Scientist: The target is the mitochondrial ATP synthase subunit delta from Schizosaccharomyces pombe.

Its sequence is: AQAVQKNEKLVLSMALPYQTIYEKVPVTQVDIPAEDGEMGILKDHVPMIQCLKPGVISVTDESSNKSKYFISGGFAVQQPSNELSITVPEAYKLEDFSSSVANQLLEKHKAEMNSSDEGVAAEAAVRVSVLESLVRALK

The starting nanobody, numbered sequentially along its chain, is: QLQLVESGGGLVQAGGSLRLSCTASGSVSLMGWFRQGPGKEREFVASIYWSNGKTYYVDSVKGRFTISRDNAKNTLYLQMNSLKSEDTAVYYCAAASASPSGYSAHWGKGTRVTVSS

Co-folded model of the target and the binder:
């Protein structure tokens, strides 16, 4: 039988329904808003599964640059191979947003809250809540 | 409140196949299968985005397991082929659904799969 393959570094995959943000990218650390509280994941972290609350994921790359993402919830899975997989329904990168862009998205999704489709309306409400937090953070 | 009801577990010989189902009582955005084997931590198996059907699998099941959904029945499936003894576990359905405070996670009670040699 093949031995368990283990990357020498923490390897991040992070995806949305329509966009891959990271695809097996070596990173130094990922901070996640786990159900039990914020936790930092480095290489050789024990295998685990976490349900993610709305909050901030922080990704520290090998050059020590941090990228921060507001997320609406999701799952994070650390495998024995040092691969961390994060799947989230929505994410907003703080560095790419101005208050103007965030407010435009906020107004768009507020309109969707009036949808007769209860699923669409409920997801829009989550997006509005996350975007309101983002707008506050950008001031 | 979202309810998740799994079915389809059972005893199967190695090399055999089994299909798990999970019906959700309300809207979901992301669903998946997780499993916990004897004496092991719970682990990810596969997930699927409800809106577009994009899927993800743990490497150990790629090519053997297929996750799918039926939007009309609000039902998640896991087709498990070429089963191995290490696939023996309680399989849990999980979902992320919108709530007033954001997306929240929901878990089913699990369905037992036993793969005999």
């Amino acid at each position: 039988a093949q031995a368990v393959q283990k990357n020498e570094k923490l390897v991040l995959s992070m995806a949305l329904p329509y966009q891959t943000i990271y695809e097996k990218v070596p990173v130094t650390q990922v901070d996640i808003p786990a159900e039990d509280g914020e936790m930092g994941i480095l290489k050789d972290h024990v295998p685990m599964i976490q349900c993610l609350k709305p909050g901030v994921i922080s990704v520290t790359d090998e050059s020590s640059n941090k990228s921060k993402y507001f997320i609406s919830g999701g799952f994070a899975v650390q495998q024995p191979s040092n691969e961390l997989s994060i799947t989230v329904p929505e994410a907003y990168k703080l560095e790419d947003f101005s208050s103007s862009v965030a407010n435009q998205l906020l107004e768009k999704h507020k309109a969707e809250m009036n949808s007769s489709d209860e699923g669409v309306a409920a997801e829009a409400a989550v997006r509005v809540s996350v975007l309101e937090s983002l707008v506050r953070a950008l001031k | 409140q979202l309810q998740l009801v799994e079915s389809g577990g059972g005893l199967v010989q190695a090399g055999g196949s089994l299909r798990l189902s999970c019906t959700a009582s309300g809207s979901v955005s992301l669903m998946g299968w997780f499993r916990q084997g004897p004496g092991k931590e719970r682990e990810f198996v596969a997930s699927i985005y409800w809106s577009n059907g994009k899927t993800y699998y743990v490497d150990s099941v790629k090519g053997r397991f297929t996750i799918s959904r039926d939007n009309a029945k609000n039902t998640l499936y896991l087709q498990m082929n070429s089963l191995k003894s290490e696939d023996t576990a309680v399989y849990y359905c999980a979902a992320a659904s919108a709530s007033p405070s954001g997306y929240s996670a929901h878990w089913g009670k699990g369905t037992r799969v036993t793969v005999s040699s």

Colleague: All structures and binding changes here are computed by a structure prediction model, not measured.

Scientist: What happens with Y49→M + G102→L in the binder?

Colleague: The starting nanobody has no reliable placement on the target, so neither old residue has contacts to describe. Predicted binding is probably weaker. The mutant cannot be placed reliably either, which leaves no structural explanation, and the starting design remains the current lead.

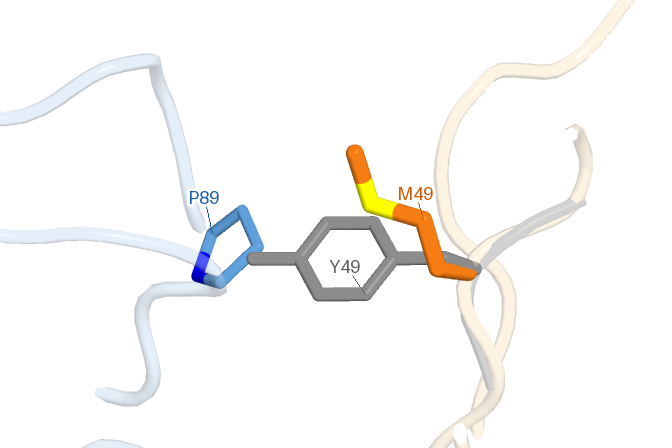
Binder Y49→M near target P89, with the old binder laid onto the new pose; the old side chain is gray, the new one orange and target residues blue. Only one of the repeated predictions is pictured each time, with dashes for its possible hydrogen bonds; some don't hold up in repeat predictions, and the text doesn't count them.

Scientist: What about Y49→F + S97→G + Y103→G?

Colleague: Again, the old residues have no dependable contacts. Predicted binding is far stronger, making this the current lead. F49 rests against target L16, P17, T87 and V88. G97 grazes target S72, G73 and G74, while G103 has no steady partner. A plain aromatic ring may suit that largely nonpolar patch, and the glycines may ease the loop's fit, but their contributions cannot be separated.

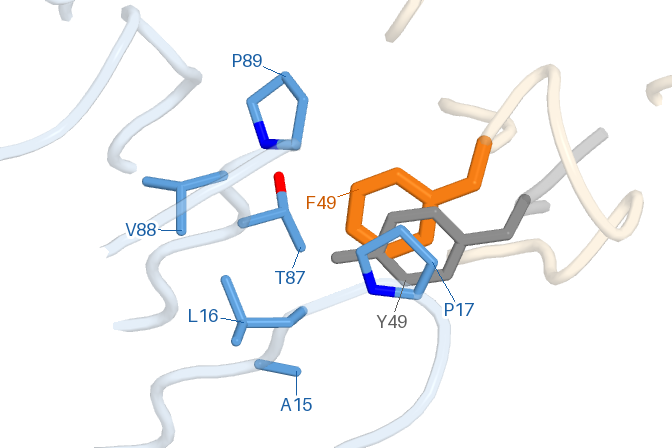
Binder Y49→F with target A15, L16, P17, T87, V88 and P89.

Scientist: From there, how does L30→M + F49→Y + A98→R do?

Colleague: L30 lies on target G74, F75, T87 and P89, F49 occupies its patch, and A98 shares a backbone hydrogen bond with target S72. The mutant has far weaker predicted binding. M30 loses target P89, although Y49 hydrogen-bonds to the backbone of target A15 and V88, and R98 forms salt bridges with target E90 and E123. Those polar contacts may not repay the cost of shedding water.

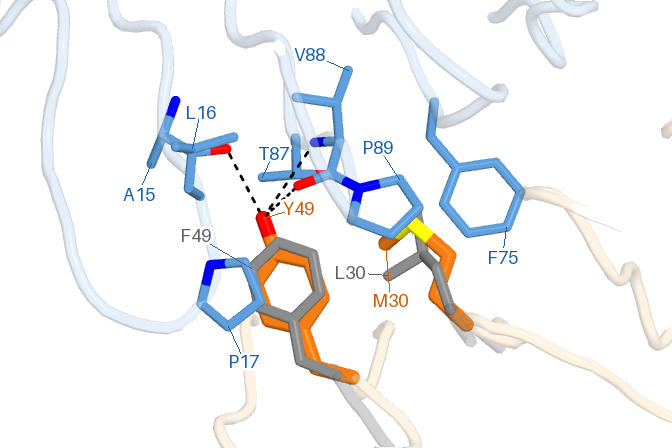
Binder F49→Y + L30→M with target A15, L16, P17, F75, T87, V88 and P89.

Scientist: And L30→H + G97→T?

Colleague: L30 covers the surface around target F75, and G97 skims target S72 to G74. Predicted binding is much weaker, and the nanobody no longer settles in a credible position. Histidine may be too polar for leucine's site, though threonine could also disturb the loop.

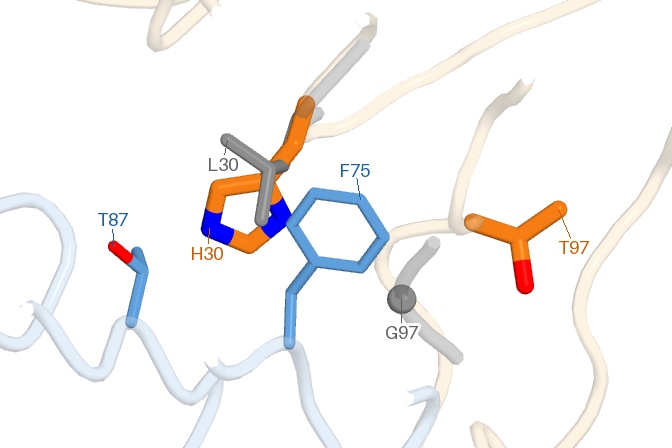
Binder L30→H + G97→T near target F75 and T87, with the old binder laid onto the new pose.

Scientist: What does F49→Y + A98→Y give?

Colleague: F49 touches target L16, P17, T87 and V88, and A98 bonds to the backbone of target S72. Binding is predicted to be weaker. Y49 hydrogen-bonds to target A15 and V88, while the backbone of Y98 bonds to target S129 instead of S72. Binder L30 loses target G74 and binder F34 loses target I49, suggesting a shift in how the nanobody sits.

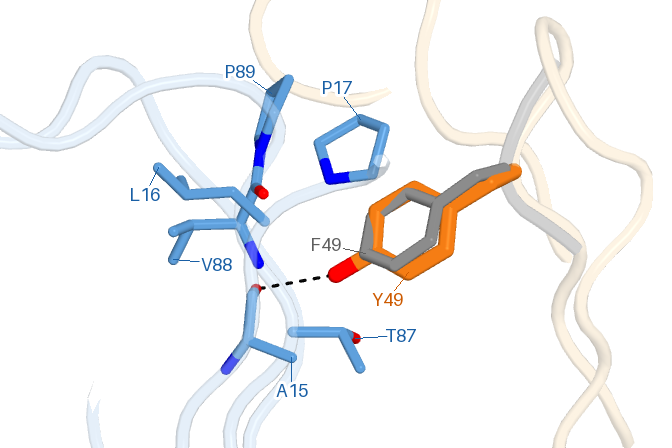
Binder F49→Y with target A15, L16, P17, T87, V88 and P89.

Scientist: How about S51→H + G97→E?

Colleague: Both old residues make only glancing contact, S51 with target P17 and Y18, and G97 with target S72 to G74. Predicted binding comes out far weaker. No trustworthy arrangement emerges, so crowding by the larger side chains is only a guess.

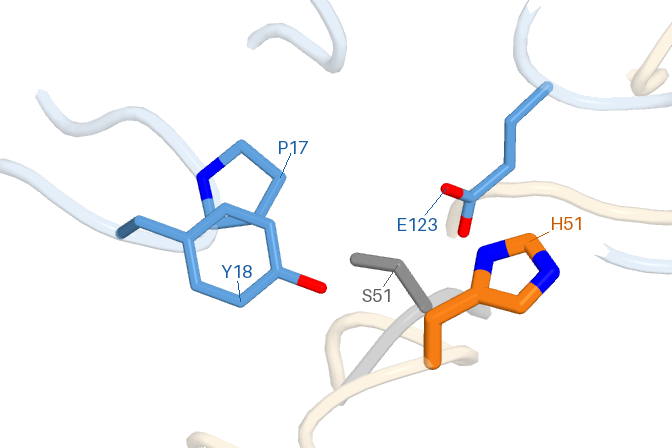
Binder S51→H with target P17, Y18 and E123.

Scientist: Suppose the changes are F49→Y + S104→Y.

Colleague: F49 sits on the patch around target P17, and S104 brushes target E35 and K53. This pair makes predicted binding far weaker. The complex is too uncertain to show which tyrosine is responsible.

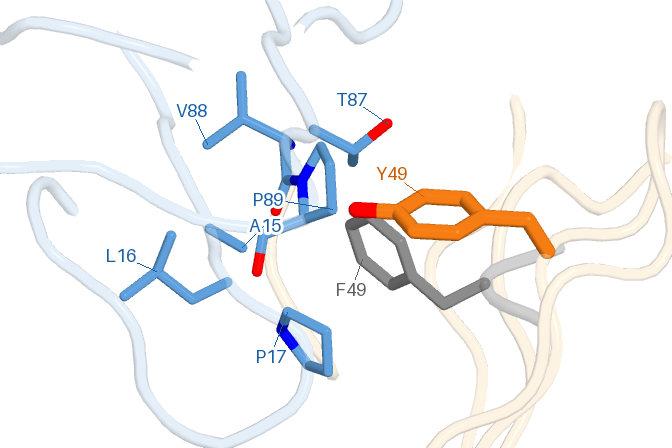
Binder F49→Y beside target A15 to P17 and T87 to P89.

Scientist: And F49→Y + S104→E?

Colleague: The same old contacts are at stake, and predicted binding is weaker than for the current lead. Y49 bonds to the backbone of target A15 and V88, E104 finds no lasting partner, and binder A105 loses target C51. Glutamate may be unwelcome near the acidic target E35, but the tyrosine could also account for the decline.

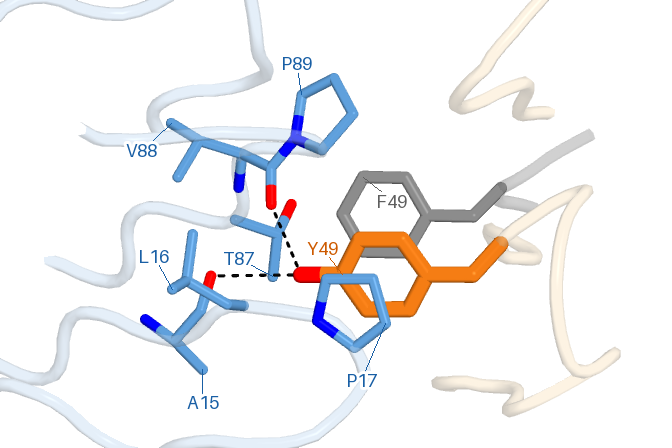
Binder F49→Y with target A15, L16, P17, T87, V88 and P89.

Scientist: What comes of S29→A + S104→T?

Colleague: S29 leans on target P89, while S104 just reaches target E35 and K53. Predicted binding is stronger, and both changes join the current lead. A29 keeps target P89, and T104 grazes target P54. Binder W107 gains a hydrogen bond to target E35 as binder A98 loses its bond to target S72. Alanine plausibly suits the nonpolar proline ring better than serine does, though neither change is tested alone.

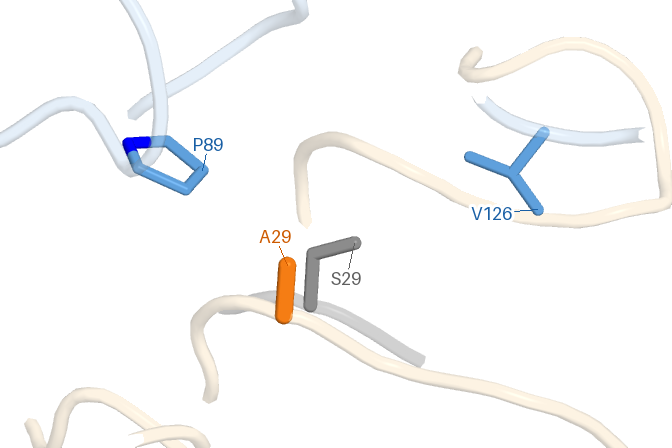
Binder S29→A with target P89 and V126.

Scientist: How does A98→S + G102→S compare?

Colleague: A98 now contacts target V126, and G102 lightly touches target S129. Predicted binding is essentially unchanged, so the current lead stays. S98 hydrogen-bonds to target S72, and S102 has no stable contact. Binder L30 loses target P89 and binder W107 loses its bond to target E35, so gains and losses may cancel.

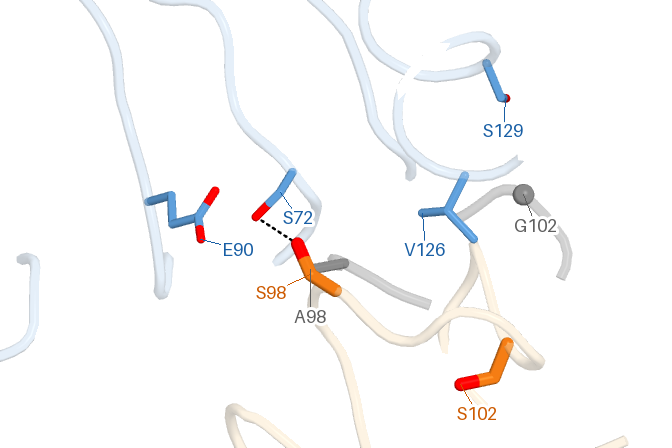
Binder A98→S + G102→S with target S72, E90, V126 and S129.

Scientist: What about T55→A + A105→G?

Colleague: T55 has no regular contact with the target, whereas A105 lies against target E35 and C51. Slightly stronger predicted binding makes this the current lead. A55 also stays out of contact. The backbone of G105 hydrogen-bonds to target E35, while binder W107 gives up its bond there. Removing the methyl group may let the backbone approach the carboxylate.

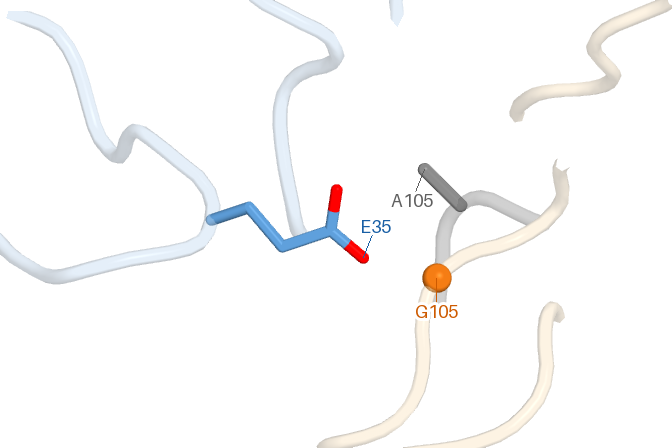
Binder A105→G near target E35, with the old binder laid onto the new pose.

Scientist: And G32→M + P100→F?

Colleague: G32 only skims target F75, and P100 has no consistent partner. Predicted binding is far weaker, with no convincing placement of the nanobody. Methionine might crowd target F75, or losing proline might reshape the loop, but there are no reliable contacts to settle it.

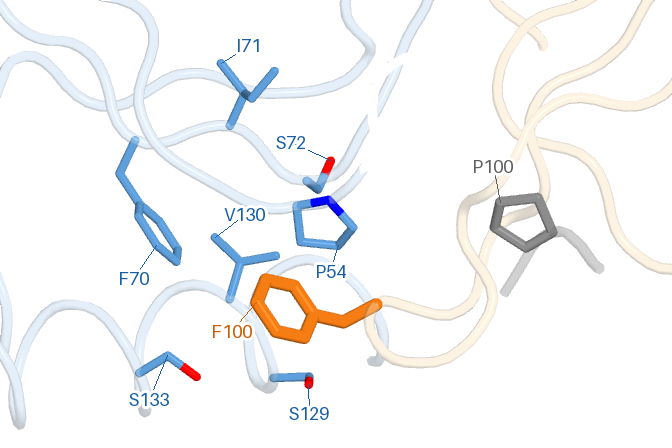
Binder P100→F near target P54, F70 to S72, S129, V130 and S133, with the old binder laid onto the new pose.

Scientist: What is the effect of S47→K + G105→D?

Colleague: S47 touches target F75, and G105 makes its backbone bond to target E35. The result is much weaker predicted binding. K47 lies against target T87 and hydrogen-bonds to it, but D105 loses steady contact. Aspartate is probably a poor neighbor for target E35, since both are negative, and lysine may fit badly beside the nonpolar surface.

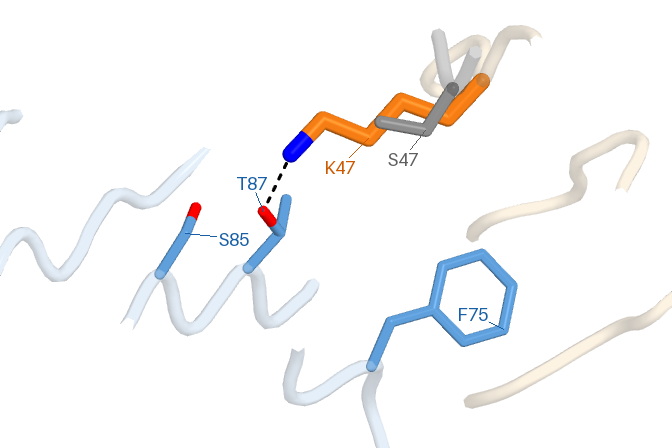
Binder S47→K with target F75, S85 and T87.

Scientist: How does N52→S + A94→T fare?

Colleague: N52 contacts target P17 and Y18 and bonds to that proline's backbone, while A94 meets target F75. Predicted binding is far weaker. Yet both new residues keep those contacts, and S52 adds a backbone bond to target Y18, so the local contacts do not explain it. Elsewhere, binder L30, R42 and G105 lose contacts with target T87, I49 and E35 respectively, perhaps because the bulkier threonine displaces the nanobody.

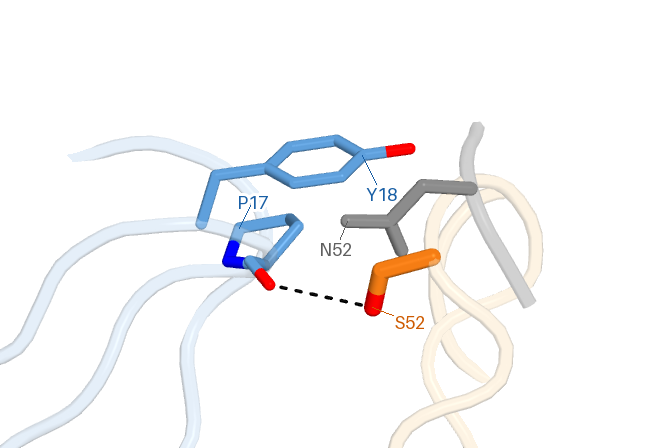
Binder N52→S with target P17 and Y18.

Scientist: What happens with F49→Y + G97→S?

Colleague: F49 now spans target L16, P17, T87, V88 and P89, and G97 brushes target S72, G73 and P89. Binding is predicted to be far weaker. Y49 again bonds to target A15 and V88, and S97 has no steady partner. Binder N52 loses its bond to target P17 and its packing against target Y18, so accommodating the tyrosine hydroxyl may cost neighboring contacts.

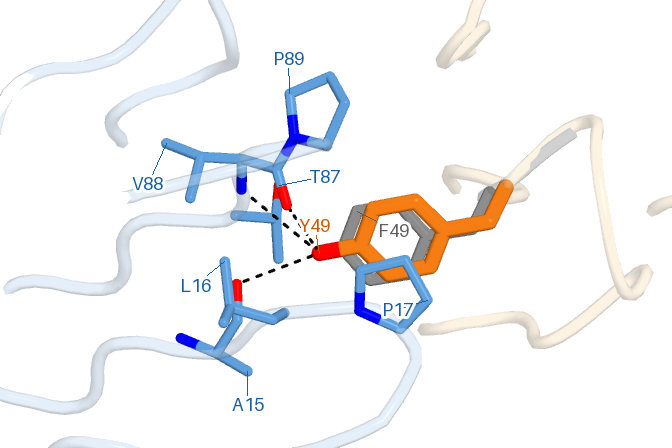
Binder F49→Y beside target A15 to P17 and T87 to P89.

Scientist: And F49→I + G103→H?

Colleague: F49 covers that same patch, while G103 has no persistent contact. Predicted binding is much weaker, and the nanobody's position becomes uncertain. Isoleucine is nonpolar but may not replace a broad, flat ring; histidine could also crowd the loop.

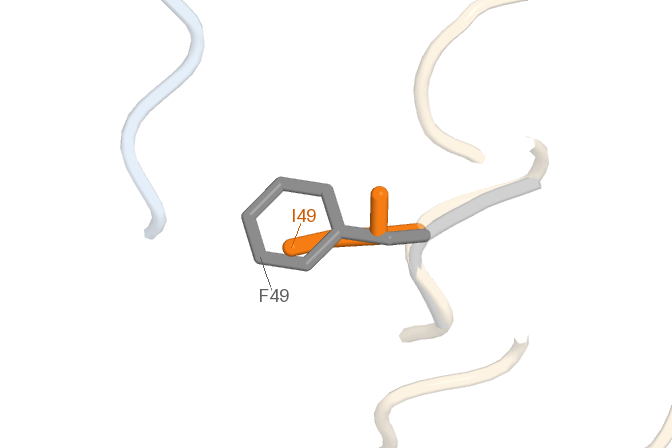
Binder F49→I, with the old binder laid onto the new pose and no target residue close enough to draw.

Scientist: What does A96→I + G97→Q do?

Colleague: A96 rests on target G74 and F75, and G97 grazes target S72, G73 and P89. Predicted binding is slightly stronger, and this becomes the current lead. I96 keeps alanine's contacts and adds target C51 and G73, while Q97 holds no steady contact. Fuller nonpolar packing is the likely reason, and position 97 evidently need not be glycine in this setting.

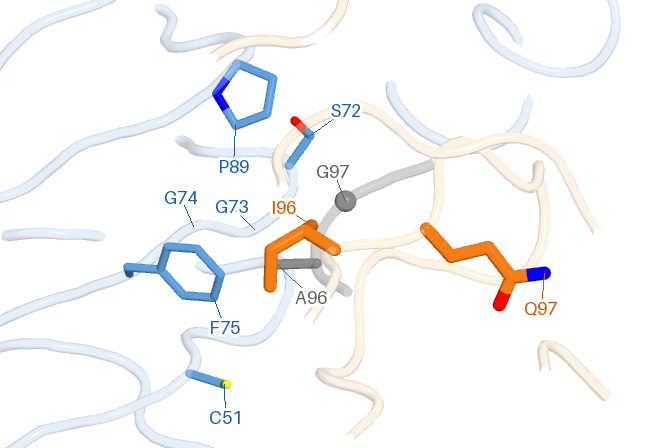
Binder A96→I + G97→Q with target C51, S72, G73, G74, F75 and P89.

Scientist: How about F49→Y + G103→Y?

Colleague: F49 holds its usual patch, and G103 now lightly touches target L52, P54, S72 and G73. Predicted binding is far weaker. Y49 makes its bonds to the target backbone, and Y103 lies against target S72, P89 and E90, hydrogen-bonding to the last. However, binder L30, S47 and N52 lose packing on target G74, F75 and P17 respectively, and binder D59 approaches the like-charged target E83. The tyrosines may push the nanobody into a poorer fit.

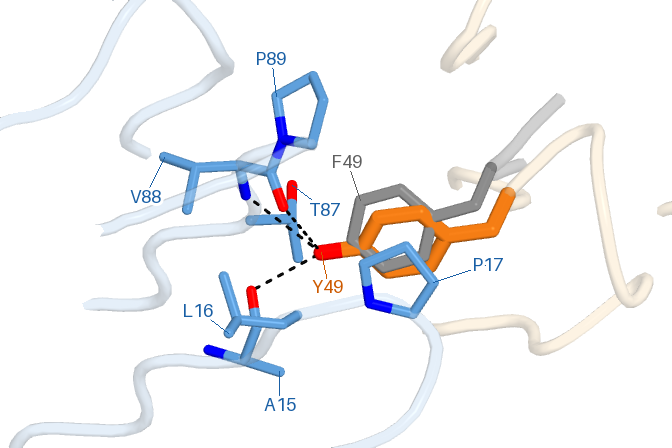
Binder F49→Y with target A15, L16, P17, T87, V88 and P89.

Scientist: Which design is best overall?

Colleague: The one carrying S29→A + Y49→F + T55→A + A96→I + S97→Q + Y103→G + S104→T + A105→G relative to the start. Its predicted binding is far stronger than the starting nanobody's, and its interface is confidently modelled.

Its sequence is: QLQLVESGGGLVQAGGSLRLSCTASGSVALMGWFRQGPGKEREFVASIFWSNGKAYYVDSVKGRFTISRDNAKNTLYLQMNSLKSEDTAVYYCAAIQASPSGGTGHWGKGTRVTVSS

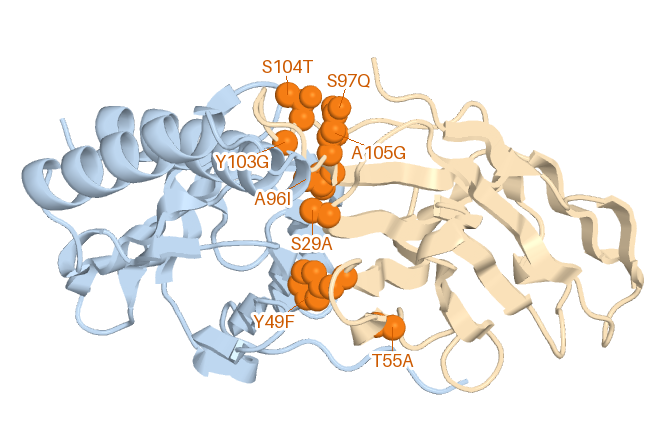
The whole final complex, with the target pale blue, the binder pale orange and side chains that differ from the start as orange spheres.

Scientist: So what does this target want from a binder?

Colleague: The predictions favor nonpolar packing on two adjoining surfaces. One, formed by target L16, P17 and T87 to P89, takes phenylalanine at binder position 49, with alanine at 29 beside target P89. The other, around target F75, takes leucine at 30 and isoleucine at 96, along with binder F34 and the small S47 and A94. Binder R42, F44, Y56 and W107 add contacts with target I49, V77, T87 and C51 respectively, though no mutant varies them.

Hydrogen bonds supplement that packing: binder N52 reaches the backbone of target P17, and the backbones of binder P100 and G105 reach target S129 and E35. Glycine is favored at binder positions 103 and 105.

The predictions disfavor tyrosine at binder position 49: despite the hydrogen bonds it can add, every mutant restoring it falls behind. They also argue against charge at 47 or 105, histidine or methionine at 30, and extra bulk at 32, 94 or 103. Because every change comes with others, these preferences are inferences, but together they favor preserving the nonpolar fit over adding polar contacts at its expense.